User: The target is the head-tail adaptor protein from *Brochothrix thermosphacta*, and the binder is a nanobody. Each chain is numbered straight along the sequence shown, not by an antibody scheme.
Target sequence: MGYESAKLDKRITFYSKERTVNSNGIDVVKPVEKFTCWARIRQQYLNEIYSSFGNEALEDVVTIIIRHQQIEEIKNNWLIKMNNKNYEIKKINTDVSEKKWTTILAKEVSV
Starting binder: QVQLQESGGGLVQPGGSLRLSCAASGTFFGLWVMGWYRQAPGKERELVASIVGDFPIDYAESVEGRFTISRDNVKNTLYLQMNSLKPEDTAMYYCRDGILGSWGQGTQVTVSS

Predicted structure:
């Protein structure tokens, strides 16, 4: 039964954004590694999104699925690293198949 | 915003079959993670089946062996083939995008002698 771990074939790492204030009162944000898990990732292609929107495309967007049970709760403002690429989380859905899976919509960024 | 429209519901006798369709338009992500849910009168909505890519990932115990979830990427359509229908399958059936969490409007399935 079900979508087994064997279909989760990529490793991804989550990073939190830790806000600190330096001695000048300026906010500084830096990534802090949280954890790594197995994932399956689907790249969105321009022709798929463009056809759906008609005249707008979302470049560098990926859809990710992971097991729902993780060491800690994933926050919407966290970053994902995979294959030396960084992604900003755009949406998390934790209620897939009655909370068996979590899906993440993410966009590649240069950070 | 994704728009989901179910169709294929109707009235059928016990033991019959129906195929539900869910057509997607607007902003969607290739129907990569999708699900069918149902809600009978006076009951809570329950998962019927879900799919990731080409692989069904869950079926409710009550429908396993009778229902099959599938998708057609060319038509951007999700399907639920329902065989050996029983009166307890009577419900409003909804499709759902597992990425965006959006719901369709629903299609009524009624199984009665």
């Amino acid at each position: 039964m079900g979508y087994e771990s064997a279909k989760l074939d990529k490793r991804i790492t989550f990073y939190s954004k830790e806000r600190t204030v330096n001695s000048n009162g300026i906010d500084v944000v830096k990534p802090v590694e949280k954890f790594t898990c197995w994932a399956r990732i689907r790249q969105q292609y321009l022709n798929e999104i463009y056809s759906s929107f008609g005249n707008e495309a979302l470049e560098d967007v990926v859809t990710i699925i992971i097991r729902h049970q993780q060491i800690e709760e994933i926050k919407n403002n966290w970053l994902i690293k995979m294959n030396n690429k960084n992604y900003e989380i755009k949406k998390i859905n934790t209620d897939v198949s009655e909370k068996k899976w979590t899906t993440i919509l993410a966009k590649e960024v240069s950070v | 915003q994704v728009q989901l429209q179910e169709s294929g519901g109707g009235l059928v006798q016990p033991g019959g079959s129906l195929r539900l369709s869910c057509a997607a338009s607007g902003t969607f992500f290739g129907l990569w993670v999708m699900g069918w849910y149902r809600q009978a009168p006076g009951k809570e909505r329950e998962l019927v089946a879900s799919i990731v890519g080409d692989f069904p990932i869950d079926y409710a115990e009550s429908v396993e062996g009778r229902f099959t979830i599938s998708r057609d990427n060319v038509k951007n359509t999700l399907y639920l083939q329902m065989n050996s229908l029983k009166p307890e399958d009577t419900a409003m059936y909804y499709c759902r995008d597992g990425i965006l969490g959006s719901w369709g409007q629903g299609t009524q399935v009624t199984v009665s002698s």
All structures and binding effects discussed here are computed predictions; none has been measured.

User: Start with CDR2 of the binder. My supervisor asked me to check this one: is the Pro56Gly version a better binder than the parent?

Model: Yes, it's predicted to be the better binder, so Gly56 is carried forward into the new parent. Position 56 itself does little: Pro56 lightly touches the target's Gly2 and Tyr3, and Gly56 only grazes Glu4. The change shows in its neighbours. Binder Asp54 forms a salt bridge with target Arg40, Val33 reaches Ile65 and Val52 reaches Trp101, while Val52 and Ile57 let go of Tyr3. The new charge pair probably helps, though that is an inference.

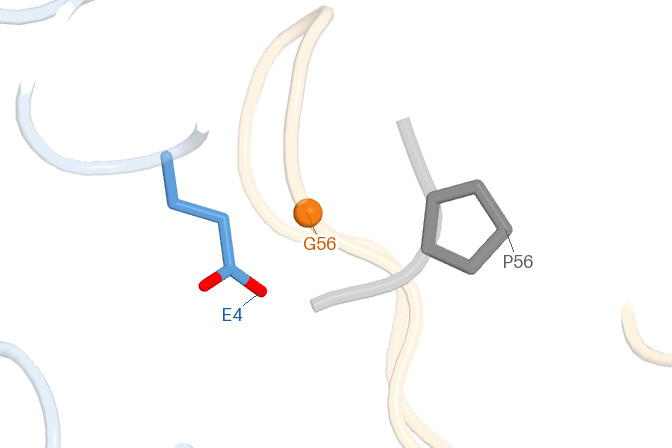
Close-up of Pro56Gly near target Glu4, with the old side chain in gray, the new one in orange and the target's residue in blue. These views use one predicted model apiece and draw its polar contacts as dashes; the description keeps to bonds found in a majority of the models.

User: Indicate whether Gly26Ile, in CDR1, raises, lowers or preserves binding to the target.

Model: Lowers it, according to the prediction; the parent stays. Gly26 sits lightly by target Ser51, and Ile26 ends up lightly against Glu48. The whole binder shifts. Thr27 gains a backbone hydrogen bond to Glu48, Trp32 packs against that same residue, and Ser50 bonds to the backbone of Val96. In exchange, Phe29 loses Leu105, and Trp32 loses Arg40 and Arg42. A greasy isoleucine probably gains little beside a charged glutamate.

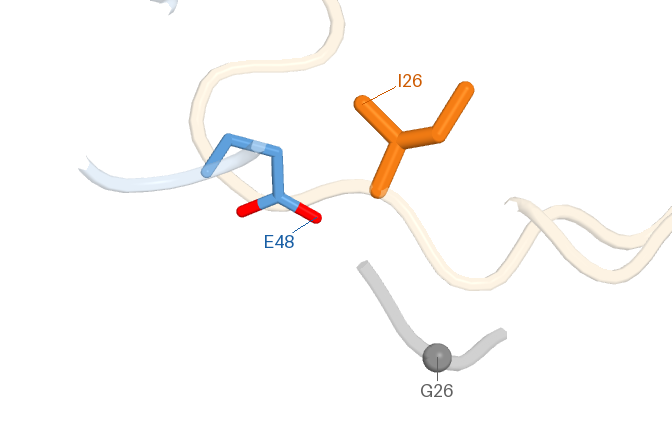
Close-up of Gly26Ile near target Glu48, with the old binder laid onto the new pose.

User: Does Gly26Asn + Val52Thr + Asp54Tyr compromise recognition of the target? That is one swap in CDR1 and two in CDR2.

Model: Yes, recognition is predicted to be badly compromised, and the parent is kept. The mutant's placement on the target is too uncertain for its contacts to be read. What is at stake is clearer: in the parent, Val52 packs against target Ile65 and Trp101, and Asp54 pairs with Arg40. Tyrosine has no negative charge to keep that pair, which may contribute, but the three swaps can't be separated.

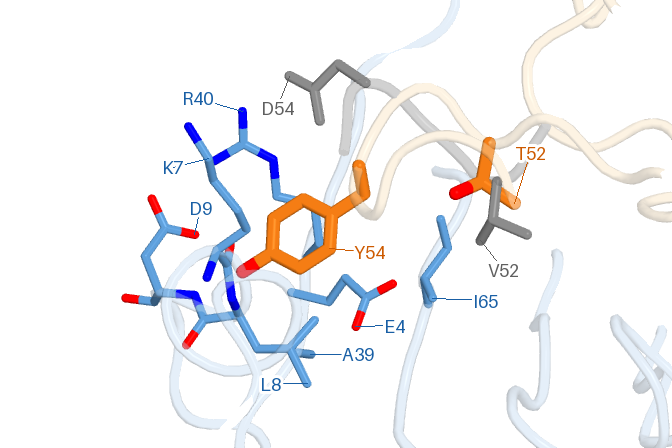
Close-up of Asp54Tyr and Val52Thr, laid onto the earlier design's pose, near target residues including Glu4, Lys7, Arg40 and Ile65.

User: Answer with up, down or flat: how does Gly26Asp + Phe28Ile + Asp58Glu affect binding?

Model: Up, by prediction. Asp26, Ile28 and Glu58 join Gly56 in the new parent. In CDR2, Asp58 has a salt bridge with target Lys100 but sits near the like-charged Glu4. Glu58 keeps the salt bridge, packs along Lys100 and adds hydrogen bonds to Ser97 and Trp101. In CDR1, Ile28 gives up Phe28's packing on Tyr50 for a light touch on Ile49, and Asp26 lightly meets Ile49 and Ser51. Glutamate's longer side chain may explain the richer contacts at 58, but the trio's gain can't be assigned to one swap.

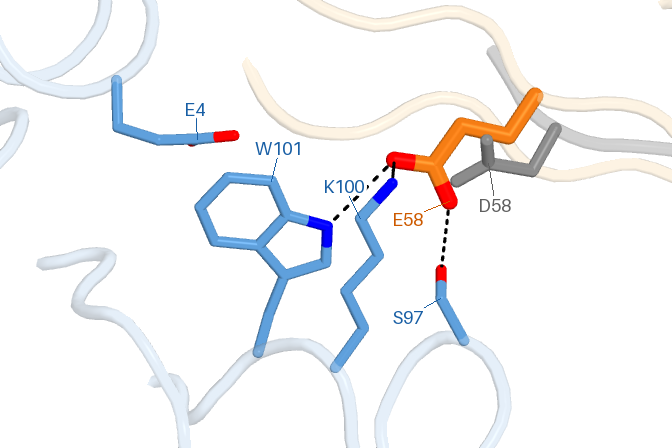
Close-up of Asp58Glu near target Glu4, Ser97, Lys100 and Trp101.

User: Good or bad for binding: Phe29Ala, in CDR1?

Model: Bad, the prediction says, so Phe29 remains. In the parent, Phe29 packs against target Gln44 and Leu105. Ala29 has only slight contact with Gln44 and Glu48. Binder Leu100 picks up packing on Phe53, evidently not enough to compensate. With a single swap the inference is fairly direct: alanine is too small to replace the aromatic ring's packing.

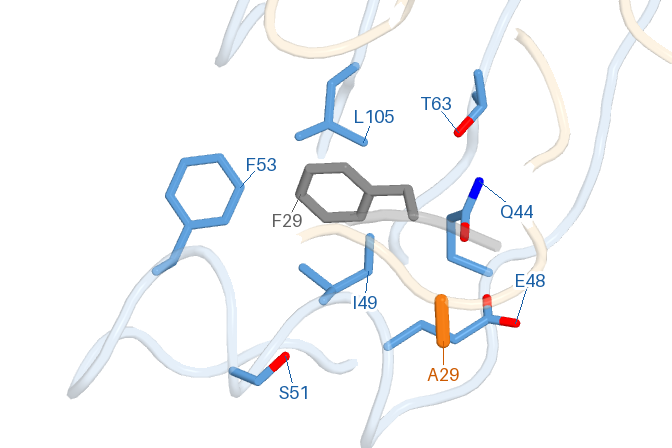
Close-up of Phe29Ala near target residues including Gln44, Glu48 and Leu105.

User: Will the target be bound less tightly after Arg96Phe, in CDR3?

Model: Yes, less tightly, by prediction, and Arg96 stays in the parent. Arg96 forms a salt bridge with target Asp95 and also hydrogen-bonds to its backbone. Phe96 merely brushes Asn93 and Asp95. Leu100 gains a backbone hydrogen bond to Lys91, but the mutant still comes out worse. The likely reason is the loss of a positive charge facing an acidic residue.

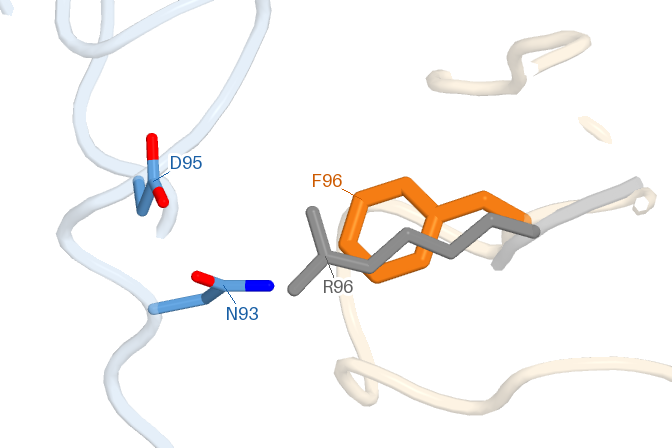
Close-up of Arg96Phe near target Asn93 and Asp95.

User: Now four together: Phe29Tyr and Gly30Lys in CDR1, Phe55Leu in CDR2 and Gly98Leu in CDR3. Is this mutant a better binder than the parent?

Model: Yes, it's the better binder in the predictions, and all four swaps are carried forward. The pose shifts a little. Tyr29 packs on target Gln44 and Leu46, where Phe29 had Gln44 and Leu105. Lys30 makes hydrogen bonds to Arg42 and Gln44 through its backbone, not its charge. Leu55 keeps Phe55's packing on Lys7, Leu8, Arg40, Ile65 and Trp101, and adds a backbone-to-backbone bond with Glu4. Leu98 keeps the backbone bonds to Asn93 and Thr103 while packing on Val96.

Nearby, Ile28 now packs on Tyr45, Val52 on Tyr3, and Asp54 gains a backbone bond to Lys7. Glu58 loses its bonds to Ser97 and Trp101, and Leu47 loses Glu98. Added nonpolar packing at 98 may help, but the credit belongs to the group.

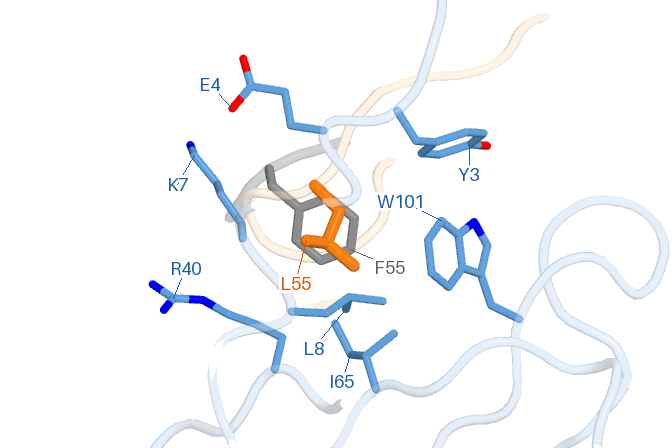
Close-up of Phe55Leu near target residues including Glu4, Lys7, Leu8, Ile65 and Trp101.

User: Indicate whether Lys30Asn + Trp32Phe + Leu55Ile + Leu100Phe raises, lowers or preserves binding.

Model: Lowers it, by prediction; the parent is unchanged. Trp32, in CDR1, packs across target Arg40, Ile41, Arg42, Thr63 and Ile65, whereas Phe32 keeps only Arg42 and Thr63. Ile55 gains Tyr3 but loses Lys7 and the backbone bond with Glu4. Asn30 packs on Glu48 in place of Lys30's backbone bonds. Phe100 packs on Phe53 and Leu105 but drops Leu100's backbone bond to Lys91. Phenylalanine is smaller than tryptophan, a plausible part of the loss, though four swaps are mixed here.

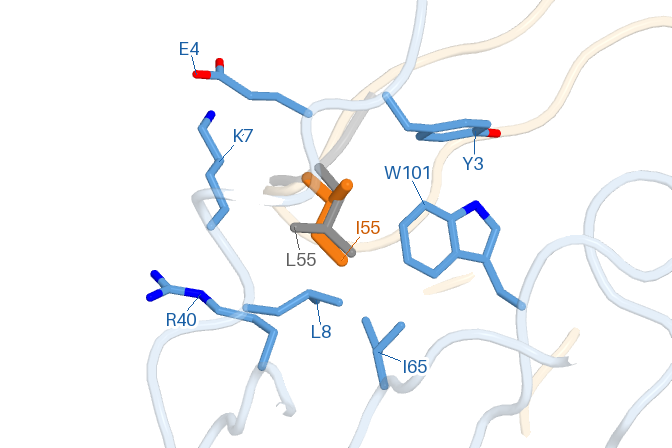
Close-up of Leu55Ile near target residues including Tyr3, Glu4, Lys7, Ile65 and Trp101.

User: Does Trp32Gln + Leu55Tyr + Ile99Tyr + Leu100Glu compromise recognition of the target?

Model: Yes, severely, according to the prediction, so the parent holds. The mutant is modelled in a different pose. Gln32 packs on target Lys91 and Asn93, with a hydrogen bond to Asn93. Tyr55 lands on Ala57, Leu58, Val61, Lys90 and Leu105. Tyr99 trades Ile99's contacts with Thr63, Thr103 and Leu105 for Tyr3, Arg42, Thr63 and Ile65, and Glu100 has only faint contacts. Replacing nonpolar Trp32 and Leu100 with polar and charged groups probably weakens the original fit, but no single swap can be blamed.

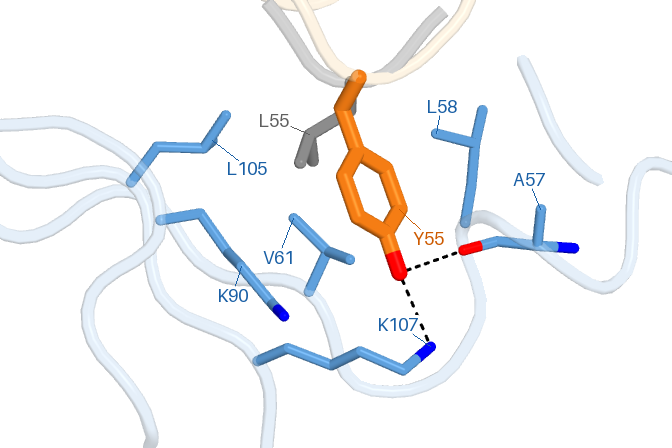
Close-up of Leu55Tyr near target residues including Ala57, Leu58, Val61 and Leu105, with the old binder laid onto the new pose.

User: Up, down or flat: how does Tyr29Arg + Ser50Tyr + Gly56Pro affect binding?

Model: Down, and by a wide margin, in the predictions. The parent stays. Again the binder settles elsewhere. Arg29 forms a salt bridge with target Glu98 but gives up Tyr29's packing on Gln44 and Leu46. Ser50, in CDR2, hydrogen-bonds to Ser97 in the parent; Tyr50 instead packs on Ile49, Phe53 and Leu58 and bonds to Asn55. Pro56 just skims Asn55. Tyrosine is far bulkier than serine, so it may not fit the original arrangement, but the swaps aren't isolated.

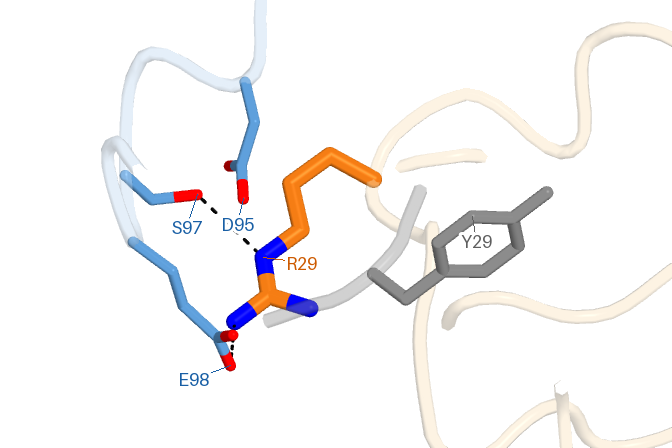
Close-up of Tyr29Arg near target Asp95, Ser97 and Glu98, with the old binder laid onto the new pose.

User: Good or bad for binding: Gly53Asp + Ile57Pro + Leu98Tyr?

Model: Neither good nor bad, by prediction; the mutant is about level and the parent is retained. Asp53 forms salt bridges with target Arg40 and Arg42, where Gly53 only skims Ile65. Pro57 loses faint contacts with Met1 and Tyr3. Tyr98 keeps the backbone bonds to Asn93 and Thr103 and packs on Asp95 as well as Val96. Against these gains, Trp32 loses Arg40 and Ile41, and Lys30 loses its backbone bond to Arg42. Perhaps the new charge pairs are offset by that lost packing.

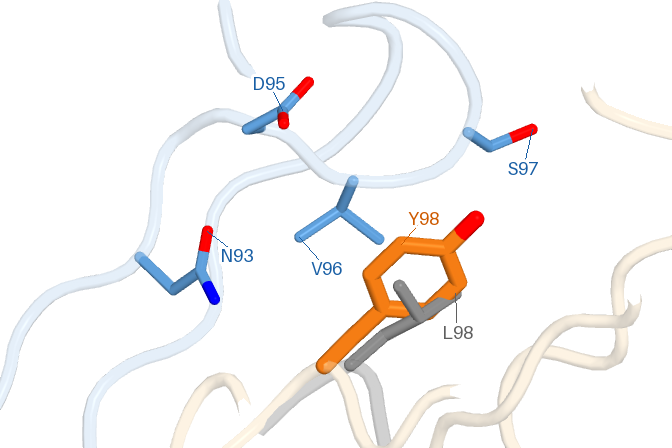
Close-up of Leu98Tyr near target Asn93, Asp95, Val96 and Ser97.

User: Will the target be bound less tightly after Asp26Lys + Ser50Thr + Leu55Tyr + Ile99Asp?

Model: Yes, far less tightly, by prediction, and none of the four is kept. Lys26 gains a salt bridge with target Glu48, and Thr50 preserves the hydrogen bond to Ser97. Elsewhere the losses are broad. Tyr55 packs only on Tyr3 and Lys7, missing Leu8, Arg40, Ile65 and Trp101. Asp99 replaces Ile99's packing with a hydrogen bond to Thr103. Trp32 also loses Arg40 and Ile41. A charged aspartate is a poor stand-in for greasy isoleucine beside Leu105, which likely contributes.

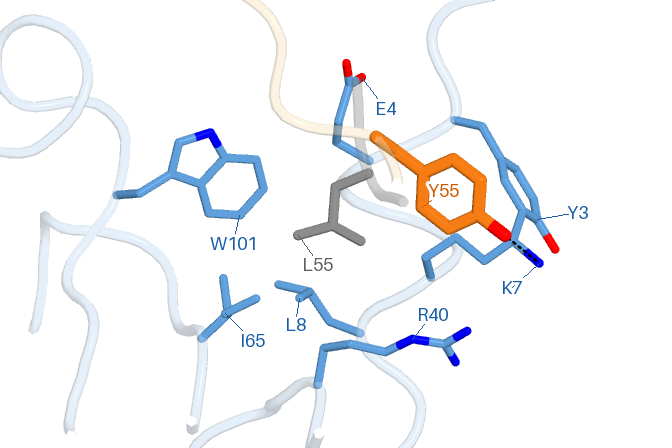
Close-up of Leu55Tyr near target residues including Tyr3, Lys7, Leu8, Ile65 and Trp101.

User: My supervisor wants this one checked alone: is the Arg96Lys mutant a better binder than the parent?

Model: No, they're predicted to be on par, and the parent keeps Arg96. Arg96 has a salt bridge with target Asp95, while Lys96 shows no lasting contact with the target. The contacts alone don't explain why so little changes. Lysine does retain the positive charge that phenylalanine lacked at this position, which may be enough near an acidic residue.

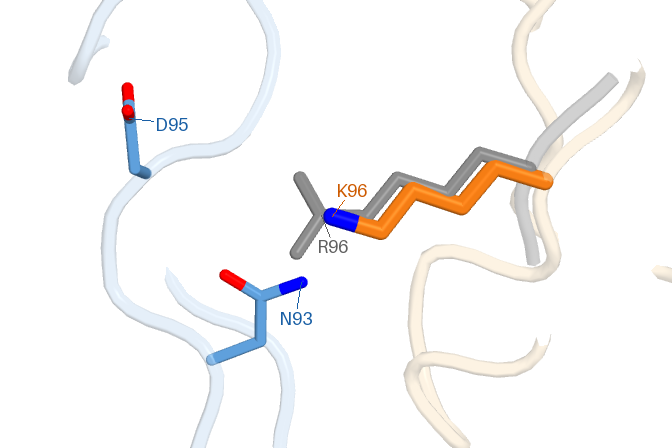
Close-up of Arg96Lys near target Asn93 and Asp95.

User: Does Ser50Asn + Val52Trp + Ile99Gln + Leu100Trp raise, lower or preserve binding?

Model: Lowers it, steeply, in the predictions; the parent stands. Asn50 loses the bond to target Ser97. Trp52 packs on Asp95 and Trp101 but abandons Tyr3 and Ile65. Gln99 hydrogen-bonds to Gln44 and Thr63, yet gives up Thr103 and Leu105. Trp100 packs on Leu105 in place of the backbone bond to Lys91. Glu58 also moves close to the like-charged Asp95. Polar glutamine probably suits this nonpolar patch less well than isoleucine, though its share of the loss is unknown.

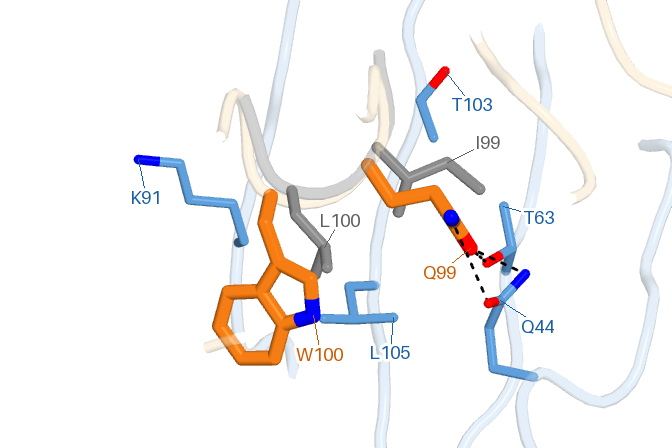
Close-up of Ile99Gln and Leu100Trp near target Gln44, Thr63, Lys91, Thr103 and Leu105.

User: Is recognition compromised by Trp32Asp + Val52Thr + Asp54Glu + Ile99Tyr?

Model: Yes, heavily, by prediction, and the parent carries on. No trustworthy placement emerges, so the new contacts can't be described. The parent's contacts at these positions are Trp32's broad packing, Val52 on target Tyr3, Ile65 and Trp101, Asp54's salt bridge with Arg40, and Ile99 on Thr63, Thr103 and Leu105. Aspartate is much smaller than tryptophan and can't supply its aromatic surface, a likely but unproven part of the problem.

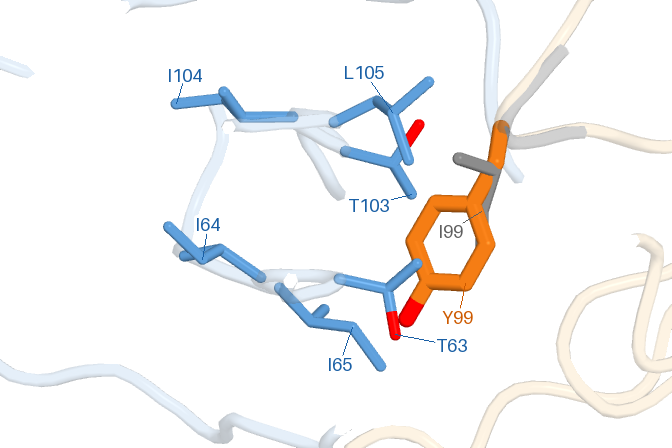
Close-up of Ile99Tyr, laid onto the earlier design's pose, near target residues including Thr63, Ile65, Thr103 and Leu105.

User: Up, down or flat for Lys30Gly + Trp32Phe + Glu58Asp?

Model: Down, the predictions say, so the parent remains. Phe32 packs on target Arg42 and Ile65 but loses Arg40, Ile41 and Thr63. Asp58 keeps the salt bridge with Lys100, without Glu58's packing there or its hydrogen bond to Tyr3. Gly30's backbone bonds to Glu48 instead of Arg42 and Gln44. The pose shifts, and although Tyr29 gains Leu105, it loses Leu46. Two of the new side chains are smaller versions of the old, so reduced reach is a reasonable inference for the group.

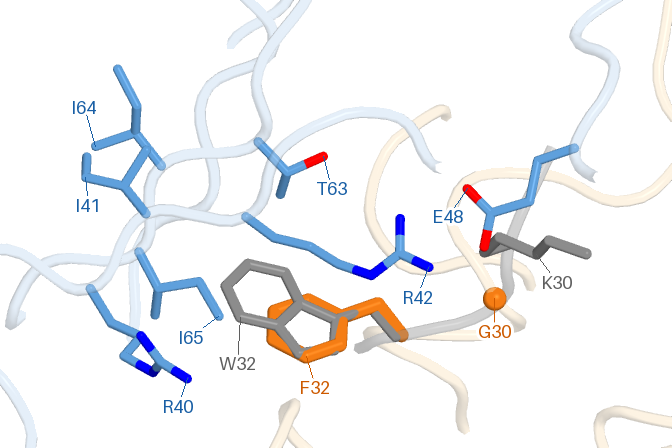
Close-up of Trp32Phe and Lys30Gly near target residues including Arg40, Arg42, Glu48, Thr63 and Ile65.

User: Good or bad for binding: Tyr29Arg + Gly56Glu + Glu58His?

Model: Bad, and strongly so, by prediction. The parent is untouched. The binder adopts a different pose in which Arg29 finds no stable partner and Glu56 barely meets target Asn55 and Ala57. His58 packs on Ile49, Phe53, Asn55 and Leu58 and hydrogen-bonds to Asn55, but the salt bridge with Lys100 is gone. Histidine lacks glutamate's negative charge, which probably matters opposite a lysine.

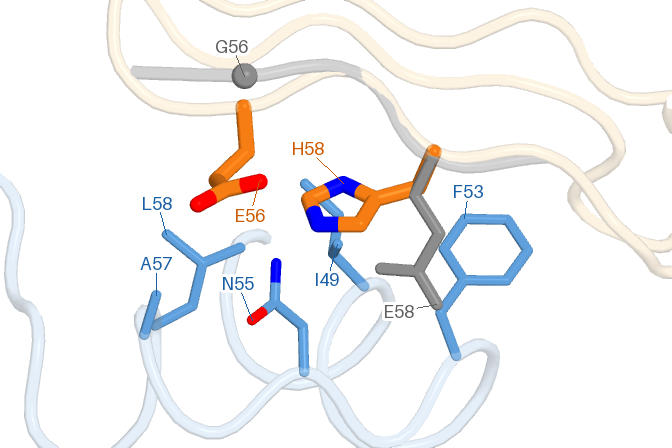
Close-up of Glu58His and Gly56Glu near target Ile49, Phe53, Asn55, Ala57 and Leu58, with the old binder laid onto the new pose.

User: Will the target be bound less tightly after Ile28Leu + Leu55Met + Gly56Phe + Ile57Asn?

Model: Yes, much less tightly, in the predictions, and the parent is kept. Met55 holds the same five packing partners as Leu55 but loses the backbone bond with target Glu4. Phe56 even gains packing on Glu4 and Trp101. However, Leu28 only grazes Tyr45, Asn57 has no steady partner, Tyr29 loses Gln44, and Lys30 loses both backbone bonds. Bulky phenylalanine in place of glycine may disturb the fit, but the contacts don't fully account for so large a drop.

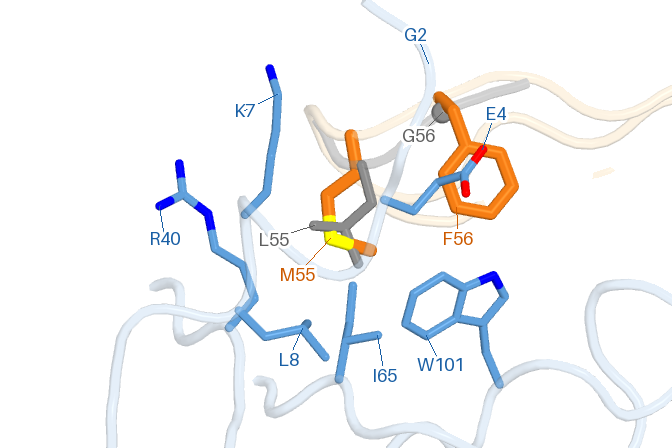
Close-up of Leu55Met and Gly56Phe near target residues including Glu4, Lys7, Leu8, Ile65 and Trp101.

User: Is the Tyr29Arg + Ser50Gly + Leu98Met mutant a better binder than the parent?

Model: No, it's predicted to be a far poorer binder. Met98 preserves everything Leu98 does: the backbone bonds to target Asn93 and Thr103 and the packing on Val96. Arg29, though, barely meets Gln44 and Glu48, and Gly50 loses the hydrogen bond to Ser97. Lys30's backbone bonds disappear too, while Arg96 gains one to the backbone of Asp95. The plainest inference is that arginine lacks tyrosine's aromatic packing and glycine has no polar side chain to offer.

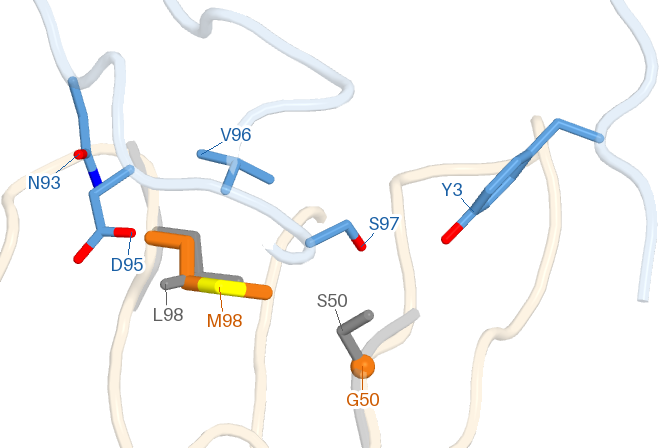
Close-up of Leu98Met and Ser50Gly near target Tyr3, Asn93, Asp95, Val96 and Ser97.

User: Which design finishes as the best?

Model: The parent that took on Tyr29, Lys30, Leu55 and Leu98, on top of Gly56, Asp26, Ile28 and Glu58. It is predicted to bind far better than the starting design.
Final binder: QVQLQESGGGLVQPGGSLRLSCAASDTIYKLWVMGWYRQAPGKERELVASIVGDLGIEYAESVEGRFTISRDNVKNTLYLQMNSLKPEDTAMYYCRDLILGSWGQGTQVTVSS

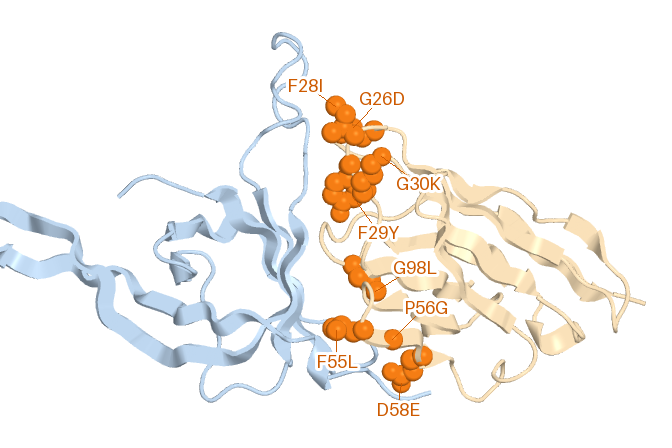
The whole final complex, with the target in pale blue, the binder in pale orange and the side chains that differ from the start as orange spheres.

User: So what does this target want from a binder?

Model: The predictions favor a nonpolar core framed by well-placed charges. At the core, Trp32 spans target Arg40 to Arg42, Thr63 and Ile65; Leu55 covers Lys7, Leu8, Ile65 and Trp101; Ile99 sits on Thr63, Thr103 and Leu105. Every replacement tried for these three in the final parent came in a losing group, so keeping them is sensible, though their separate weights are unknown. Val52 supports the same patch.

Position 29 wants an aromatic ring: alanine alone is predicted to hurt, and arginine appeared only in heavy losses. Around the edge, charge should oppose charge. Position 96 favors a positive residue near Asp95, with arginine and lysine about equal. Position 58 favors an acid facing Lys100, probably glutamate, and Asp54 suits Arg40.

Small residues seem best at 50 and 56. Ser50 bonds to Ser97, and Gly56 beat proline in a direct comparison. Position 98 looks more tolerant, since its backbone makes the key bonds and leucine, tyrosine and methionine all keep them. What to avoid is polar or charged groups in the nonpolar core, bulk at 50 or 56, and trusting one new salt bridge to repay lost packing.